The target was a Spiruromorpha protein containing the C-terminal domain of conserved oligomeric Golgi complex subunit 4; the sequence used may represent a single domain. The site comprised a largely helical surface and an adjoining acidic loop.

Target sequence: MFFQIFLTALNNVRASAECTKALKKGLLEDFEKHLTEVSELEKGKLENAVSQLDDLVRKFDSSANIGVDKLCTAVFRPKLKPVMELYLNVTHTPSESEFADFEAEDPFMDNFIATLDRQLAAFEPLLVPVNYQELLVVVCAEVSMQFERVIMKNVYNRLGGLQLDKDFRSLSSYLTNIAGWVVREKCTRLSQIVSIINVDSVAEAEECFHQLQHHNLMLTSDEAMKLLALRIDLPSDAIKNASF

Starting binder, a 125-residue nanobody (VHH): QVQLQESGGGLVQAGGSLRLSCAASGRTHTIRYIGWFRQAPGKEREFVAAIGQYTSSKKYVDSVKGRFTISRDNSKNTVYLEMNSLKPEDTAVYYCGAIDLQSTSYNKVEGVAYWGQGTQVTVSS

In silico complex, binder last:
């Protein structure tokens, strides 16, 4: 199977980086045993050889990272996209009755997380730990981008904003559990998008945007305006006059 | 791979209250629900309540609705069952159970992947 050959090659490239590191370590240990007897010319040859080994490690790691990225774009992106797009089939302007139904039976995110976990778990035994960790990082970024796209295709009332915040918190919790600290970096923009939509008023959105300016703001004023405009329950004139 | 540790059981008079705790450790990212089940003497283990690991979903068996409240402290990986207005019929060993992310069921004993040791709750009349 060509796919299994690809995964084996990906693991072998990472193993080649480790072998190269081991060769470098052995070379340096041999040099240290003979340090007092080594000429200036020999020191220069050692430094050049170490530099070449470092370059080779970087090339192996870069090739592996490119391969992991291709795995994400070729396998994960197309499999996740139709599942993420089911978010479009859930109302984001729920009535109070519909919102209560959502609390009893989660309309989307519970199933999305289960699907994502199943797809990731299938690869955990097939990849060396470094490759699997890199896969988790690139898939986190992919999921964040896909969720942003479907968020932008919906309109919201206040309860829809609350449900969106709950959905984001659920997803973020799962991603943090599997990929750790890096999730904060990869989901910063998504967090800010959700914060702007999940407000009680236009004034709160303005305050939120201004506070974000002190915390690595990743949204333009135009983007913040477009996001707030997704809230169909907020006064259109207040939105048009918002100061971002 | 998941370890569950219950605490908080004891003896209480009818109408009283108890709070059970279930601390989870290990590979908790694989869990969909943490649930409470109970087993009275001579009876089968039955579902009581469950809470979603990642969602805000809270589920209860009808006989405890309004009296029991399930909650989670994510910072401690701990699930709580607040039991109020206790009745002698609530007397049982209470078990914490972890239900896998791939399970479609939250209320079936067969769907629980990992069990705690259980904690005794006795409600005197």
């Amino acid at each position: 199977m060509f796919f299994q050959i690809f995964l084996t090659a990906l693991n072998n490239v990472r193993a080649s980086a480790e072998c190269t590191k081991a060769l470098k370590k052995g070379l340096l240990e041999d040099f240290e045993k003979h340090l007092t007897e080594v000429s200036e010319l020999e020191k220069g040859k050692l430094e050049n050889a170490v530099s070449q080994l470092d370059d080779l490690v970087r090339k192996f790691d870069s090739s592996a990272n490119i391969g992991v990225d291709k795995l994400c774009t070729a396998v994960f992106r197309p499999k996740l996209k139709p599942v993420m797009e089911l978010y479009l089939n859930v109302t984001h302007t729920p009535s109070e009755s519909e919102f209560a139904d959502f609390e009893a039976e989660d309309p989307f995110m519970d199933n999305f997380i289960a699907t994502l976990d199943r797809q990731l778990a299938a690869f955990e035994p097939l990849l060396v730990p470094v490759n699997y960790q890199e896969l988790l990082v690139v898939v986190c970024a992919e999921v964040s981008m896909q969720f942003e796209r479907v968020i932008m295709k919906n309109v919201y009332n206040r309860l829809g904003g609350l449900q969106l915040d709950k959905d984001f918190r659920s997803l973020s919790s799962y991603l943090t559990n599997i990929a750790g600290w890096v999730v904060r970096e990869k989901c910063t923009r998504l967090s800010q998008i959700v914060s702007i939509i999940n407000v009680d008023s236009v004034a709160e959105a303005e305050e939120c945007f201004h506070q974000l300016q002190h915390h690595n703001l990743m949204l333009t004023s135009d983007e913040a305006m477009k996001l707030l405009a997704l809230r169909i329950d907020l006064p259109s004139d207040a939105i048009k006059n918002a100061s971002f | 791979q998941v370890q569950l540790q219950e605490s908080g059981g004891g003896l209480v008079q009818a109408g009283g209250s108890l709070r059970l705790s279930c601390a989870a450790s290990g590979r908790t990212h694989t869990i969909r629900y943490i649930g409470w089940f109970r087993q009275a003497p001579g009876k089968e283990r039955e579902f009581v309540a469950a809470i979603g690991q990642y969602t805000s979903s809270k589920k209860y068996v009808d006989s405890v609705k309004g009296r029991f409240t399930i909650s989670r402290d994510n910072s401690k990986n701990t699930v709580y069952l607040e039991m109020n207005s206790l009745k002698p019929e609530d007397t049982a060993v209470y078990y914490c159970g972890a239900i896998d992310l791939q399970s479609t069921s939250y209320n079936k004993v067969e769907g629980v992947a990992y069990w705690g040791q259980g904690t005794q709750v006795t409600v005197s009349s």

Residues were numbered sequentially along each chain, without an antibody numbering scheme. All structures, and all judgments of stronger, weaker or unchanged binding, were computed rather than measured. Each mutant was built from, and compared with, the best sequence up to that point, termed the working design.

In CDR2, K59T sharply lowered predicted binding. Binder Lys59 had formed a salt bridge with target Glu105 and a hydrogen bond to the backbone of target Ala104. The mutant could not be placed reliably, but a short, neutral threonine presumably lacked the reach and charge to engage this loop.

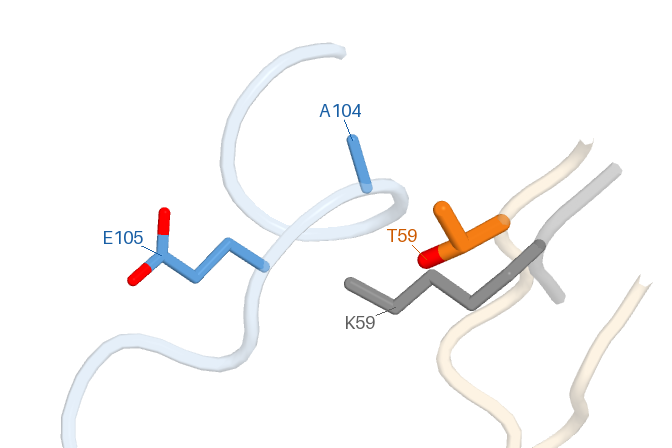
K59T beside target Ala104 and Glu105, with the old side chain in gray, the new one in orange and target residues in blue. Each close-up shows one of several predicted models, with close polar atoms joined by dashes; the text follows the consensus of the predictions, so the two can differ.

The CDR1 edit R27K was considered next, and modelled affinity fell far below that of the working design. Binder Arg27 had made a salt bridge with target Glu124, and no dependable binding mode emerged with lysine. Because the charge was conserved, arginine's longer reach or its forked, hydrogen-bonding guanidinium group probably mattered.

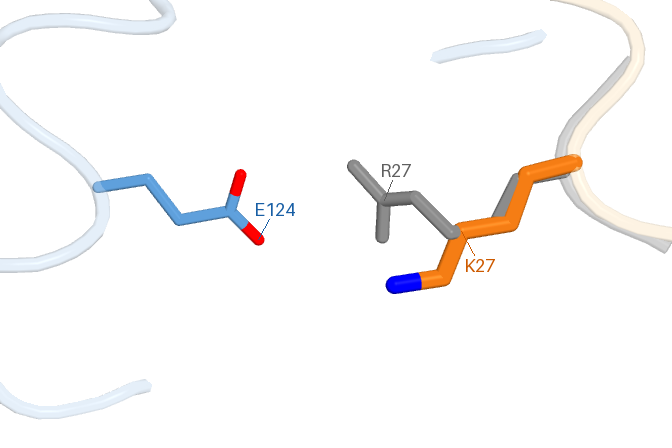
R27K with target Glu124.

Predicted affinity for the Q53W mutant went up greatly, and it became the working design. Binder Gln53 in CDR2 had no persistent partner, and the tryptophan only grazed target Asn177. Such marginal contact did not explain the gain, although the bulky ring may have steadied the loop.

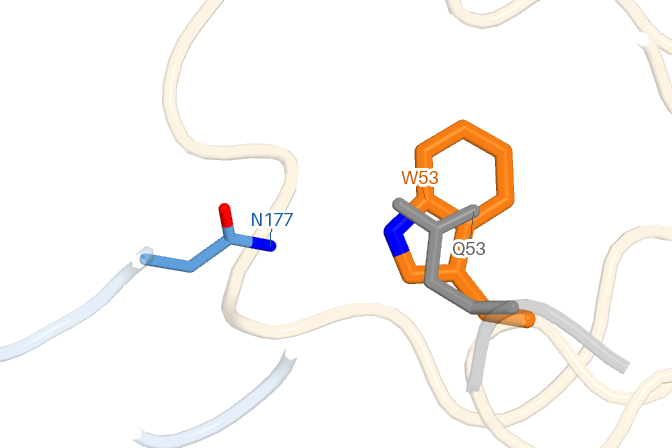
Q53W near target Asn177.

On this background, H29F in CDR1 markedly weakened computed binding. Binder His29 had rested against target Asn177 and Ile178, whereas the mutant's placement was uncertain. Phenylalanine preserved aromaticity, so this partly polar patch may have favored histidine's compact ring or polar nitrogens.

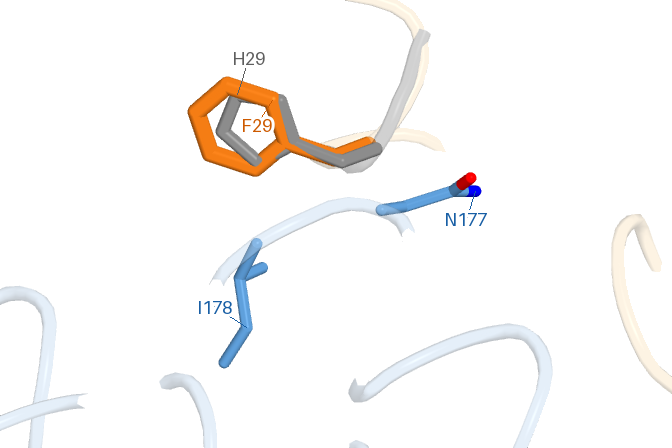
H29F overlaid on the earlier design's pose, with target Asn177 and Ile178.

With T104D in CDR3, expected affinity was raised relative to the working design, and the edit was kept. Neither threonine nor aspartate held a stable contact with the target in these models, so direct interactions did not account for the improvement.

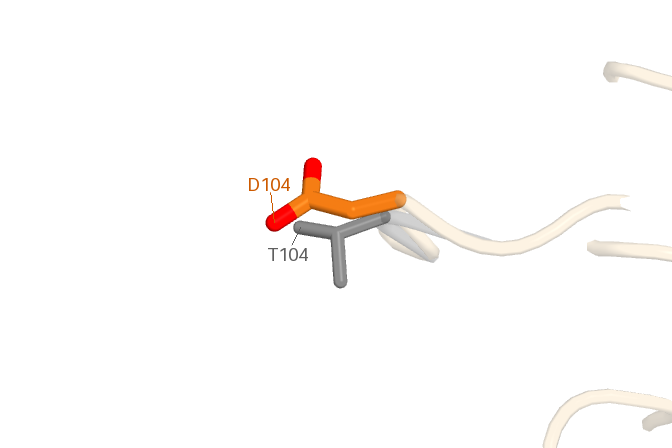
T104D, with no target residue near enough to be drawn.

Predicted affinity for the Y54H mutant dropped steeply. Binder Tyr54 in CDR2 had packed against target Ile113, Ser173 and Tyr174, with a hydrogen bond to target Asn177 and a backbone hydrogen bond to target Ser170. Histidine gave no trustworthy complex, perhaps because its smaller ring could not span these partners.

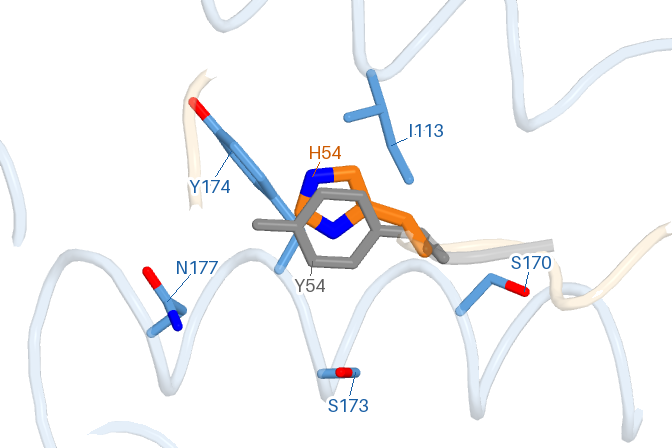
Y54H among target Ile113, Ser170, Ser173, Tyr174 and Asn177.

Together, Y33N/S56G kept predicted binding about steady and were not adopted. In CDR1, asparagine lost the hydrogen bond from binder Tyr33 to target Asp110, while CDR2 position 56 had no lasting contact before or after. Binder His29 and Lys59 also shed contacts, but new packing of binder Arg32 against target Asp110 and binder Leu101 against target Ala114 may have compensated.

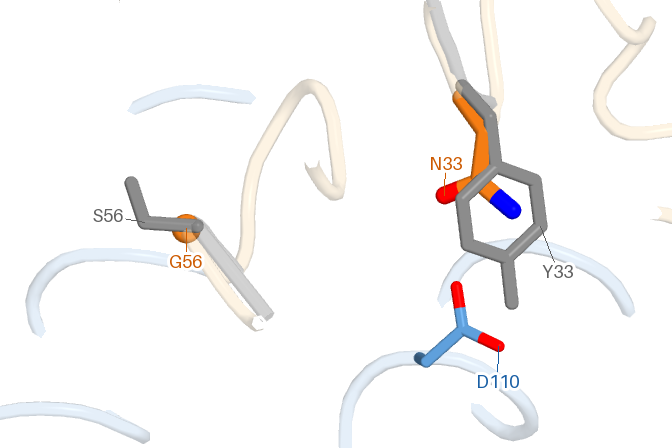
Y33N/S56G with target Asp110.

For Q102Y in CDR3, modelled affinity was much lower than that of the working design. Binder Gln102 had hydrogen-bonded to target Asp117 and Arg118; tyrosine retained the aspartate bond but merely lay against the arginine. The salt bridge of binder Lys59 and the packing of binder Leu101 against target Tyr174 also vanished, suggesting that the ring shifted the wider interface.

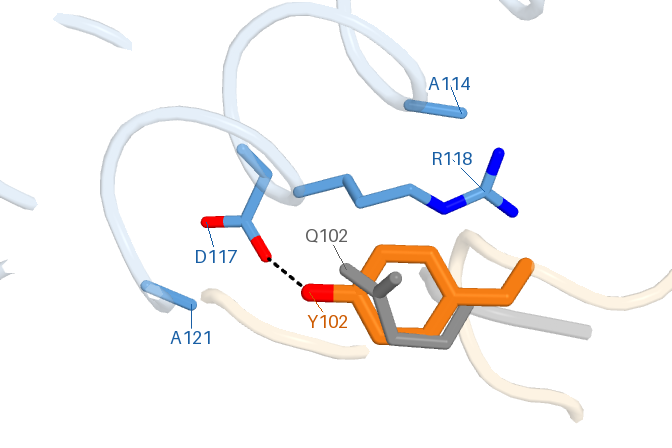
Q102Y with target Ala114, Asp117, Arg118 and Ala121.

Predicted affinity for the H29M/T55L mutant went down sharply. Binder His29 in CDR1 had lain against target Asn177 and Ile178, and binder Thr55 in CDR2 against target Asp106 and Asp110, with a backbone hydrogen bond to target Lys166. No reliable arrangement was found for the mutant. Both edits put nonpolar side chains beside polar groups, and either could have contributed.

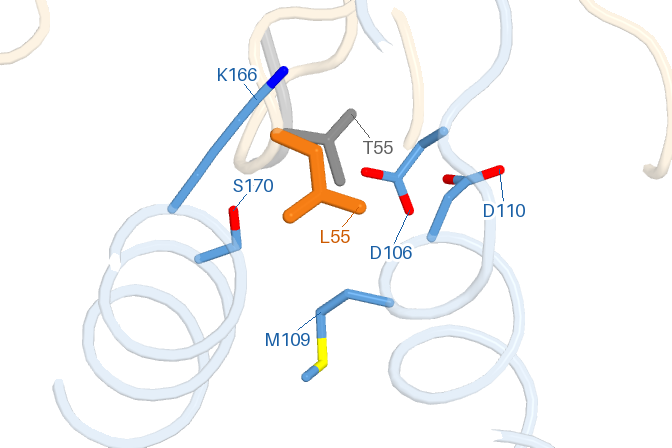
T55L from H29M/T55L overlaid on the earlier design's pose, with target Asp106, Met109, Asp110, Lys166 and Ser170.

In combination, S57T/D100T raised computed binding, and both edits were carried forward. In CDR2, binder Ser57 had only brushed the target, whereas threonine, with its added methyl group, packed against target Glu103 and Asp106. CDR3 position 100 remained without a steady partner, but nearby binder Leu101 reached target Ala114, and both Leu101 and binder Ser103 gained backbone hydrogen bonds to target Arg118. Either edit, or both, could have been responsible.

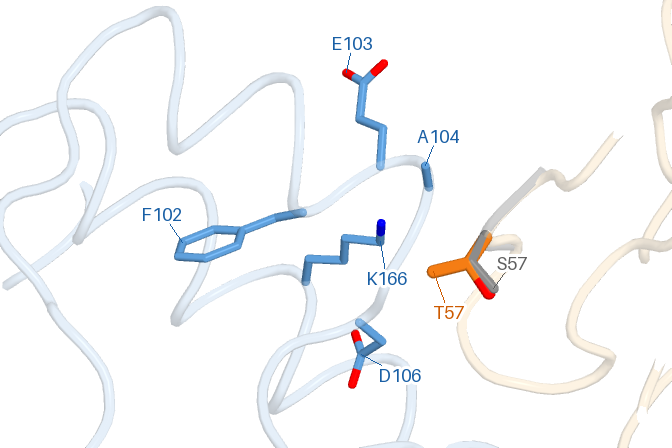
S57T with target Phe102, Glu103, Ala104, Asp106 and Lys166.

With L101F in CDR3, expected affinity was neither clearly raised nor lowered, and leucine was retained. Like binder Leu101, phenylalanine sat against target Ile113, Ala114, Asp117 and Tyr174 and made a backbone hydrogen bond to target Arg118. The patch apparently had room for a ring, and contacts gained and lost elsewhere may have balanced out.

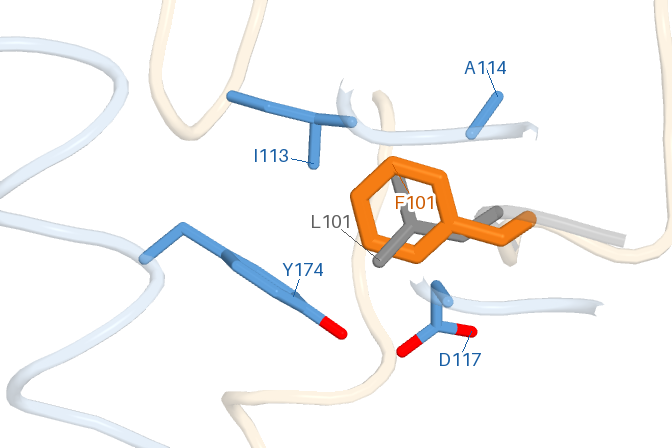
L101F with target Ile113, Ala114, Asp117 and Tyr174.

Modelled affinity for the R32Y mutant fell greatly. Binder Arg32 in CDR1 had formed a salt bridge with target Asp110 and a hydrogen bond to target Asn111. Tyrosine lost both, engaging only target Ala114 through packing and a bond to its backbone. Other losses included a salt bridge that binder Asp104 had by then formed with target Arg118. These costs seemingly outweighed any relief from removing a positive charge near that arginine.

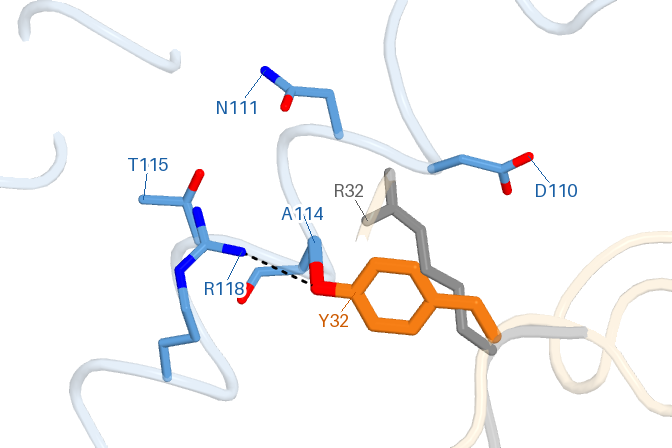
R32Y with target Asp110, Asn111, Ala114, Thr115 and Arg118.

In CDR3, L101W left predicted binding essentially unchanged and was not kept. Tryptophan preserved the contacts of binder Leu101 and also reached target Asp110. As with phenylalanine, however, binder Arg32, Tyr54 and Thr57 lost some packing, so extra bulk appeared to trade one contact for another.

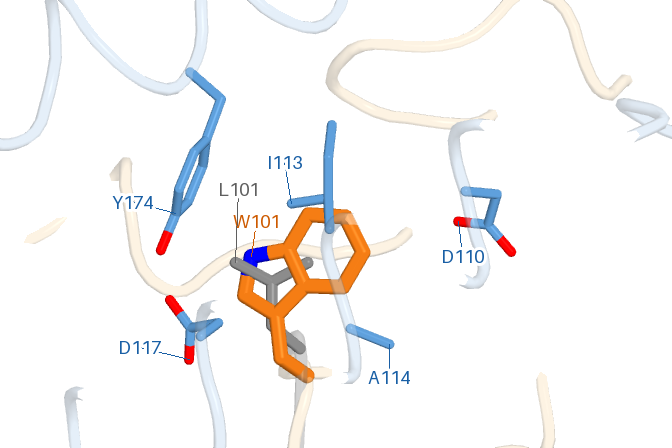
L101W with target Asp110, Ile113, Ala114, Asp117 and Tyr174.

For S103E in CDR3, computed affinity was lowered relative to the working design. Binder Ser103 had made a backbone hydrogen bond to target Arg118, which glutamate scarcely touched despite its complementary charge. Local loop geometry probably mattered more here than an added acid.

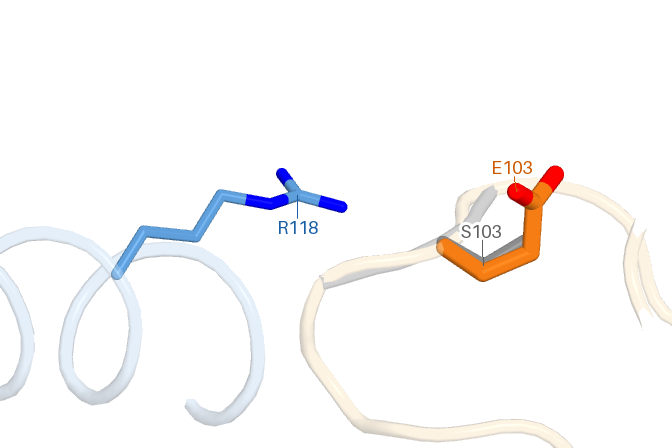
S103E with target Arg118.

Predicted affinity for the T55L mutant went down. In CDR2, leucine kept threonine's packing against target Asp106 and Asp110 and added target Met109, but lost the backbone hydrogen bond to target Lys166. Binder Thr57 and Lys58 also lost their contacts, suggesting that the larger side chain displaced the loop. The steeper drop with H29M/T55L hinted that H29M had carried its own cost, although the backgrounds differed.

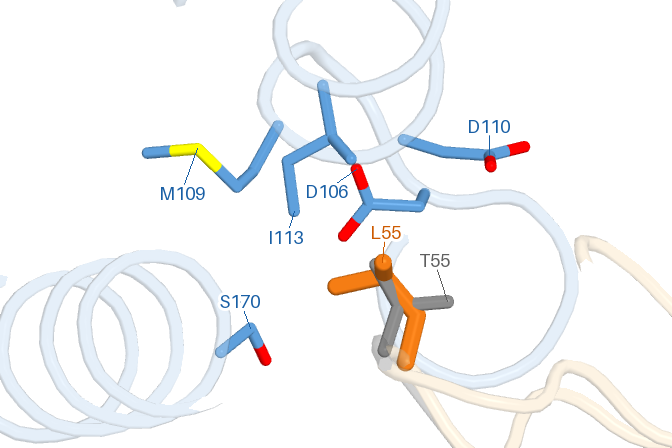
T55L with target Asp106, Met109, Asp110, Ile113 and Ser170.

In CDR2, Y54Q severely weakened modelled binding. Glutamine retained the contacts of binder Tyr54 with target Ile113, Ser170 and Tyr174, but lost the packing against target Ser173 and the hydrogen bond to target Asn177. Together with Y54H, this suggested a need for tyrosine's full length and hydroxyl-tipped ring.

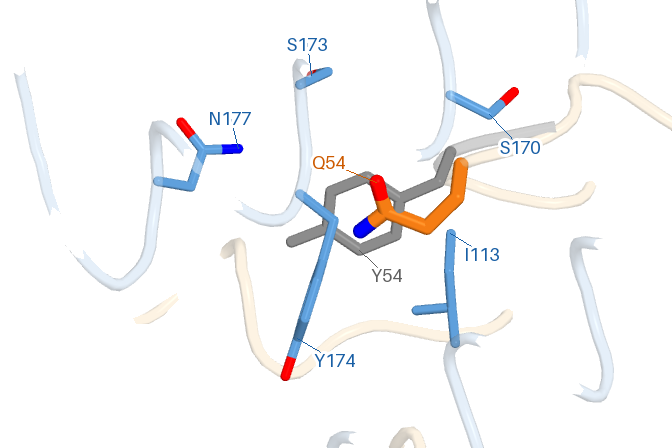
Y54Q among target Ile113, Ser170, Ser173, Tyr174 and Asn177.

The best design overall carried Q53W/S57T/D100T/T104D. Its interface was modelled with confidence, and its predicted binding was far better than that of the starting nanobody.

Final sequence: QVQLQESGGGLVQAGGSLRLSCAASGRTHTIRYIGWFRQAPGKEREFVAAIGWYTSTKKYVDSVKGRFTISRDNSKNTVYLEMNSLKPEDTAVYYCGAITLQSDSYNKVEGVAYWGQGTQVTVSS

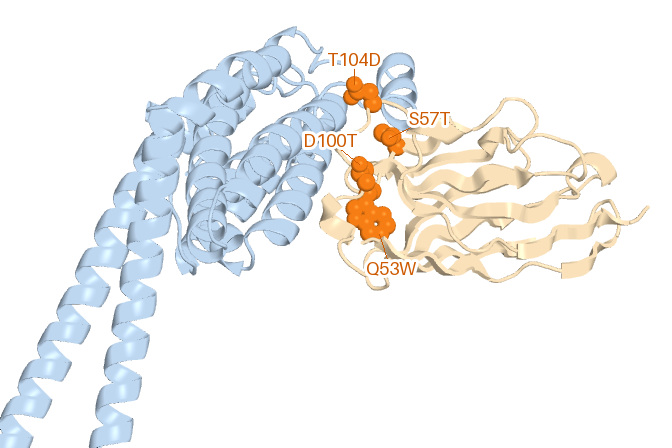
The final complex, with the target in pale blue, the binder in pale orange and the Q53W/S57T/D100T/T104D side chains as orange spheres.

Overall, the predictions favored long, basic binder side chains facing the target's acids: Arg27 with target Glu124, Arg32 with target Asp110 and Lys59 with target Glu105. On the helical surface they favored binder Tyr54 spanning target Ile113 to Asn177, binder His29 beside target Asn177 and Ile178, and a hydrophobic residue at binder position 101, where leucine, phenylalanine and tryptophan served about equally. Around target Arg118, they preferred polar binder residues, namely Gln102, Ser103 and Asp104. They also favored binder Trp53, for reasons the contacts left unclear, and binder Thr57 and Thr100, tested only as a pair. The predictions argued against shortening the binder's basic side chains, even to lysine at position 27, against replacing His29 or Tyr54, and against bulkier residues such as leucine at 55, tyrosine at 102 or glutamate at 103.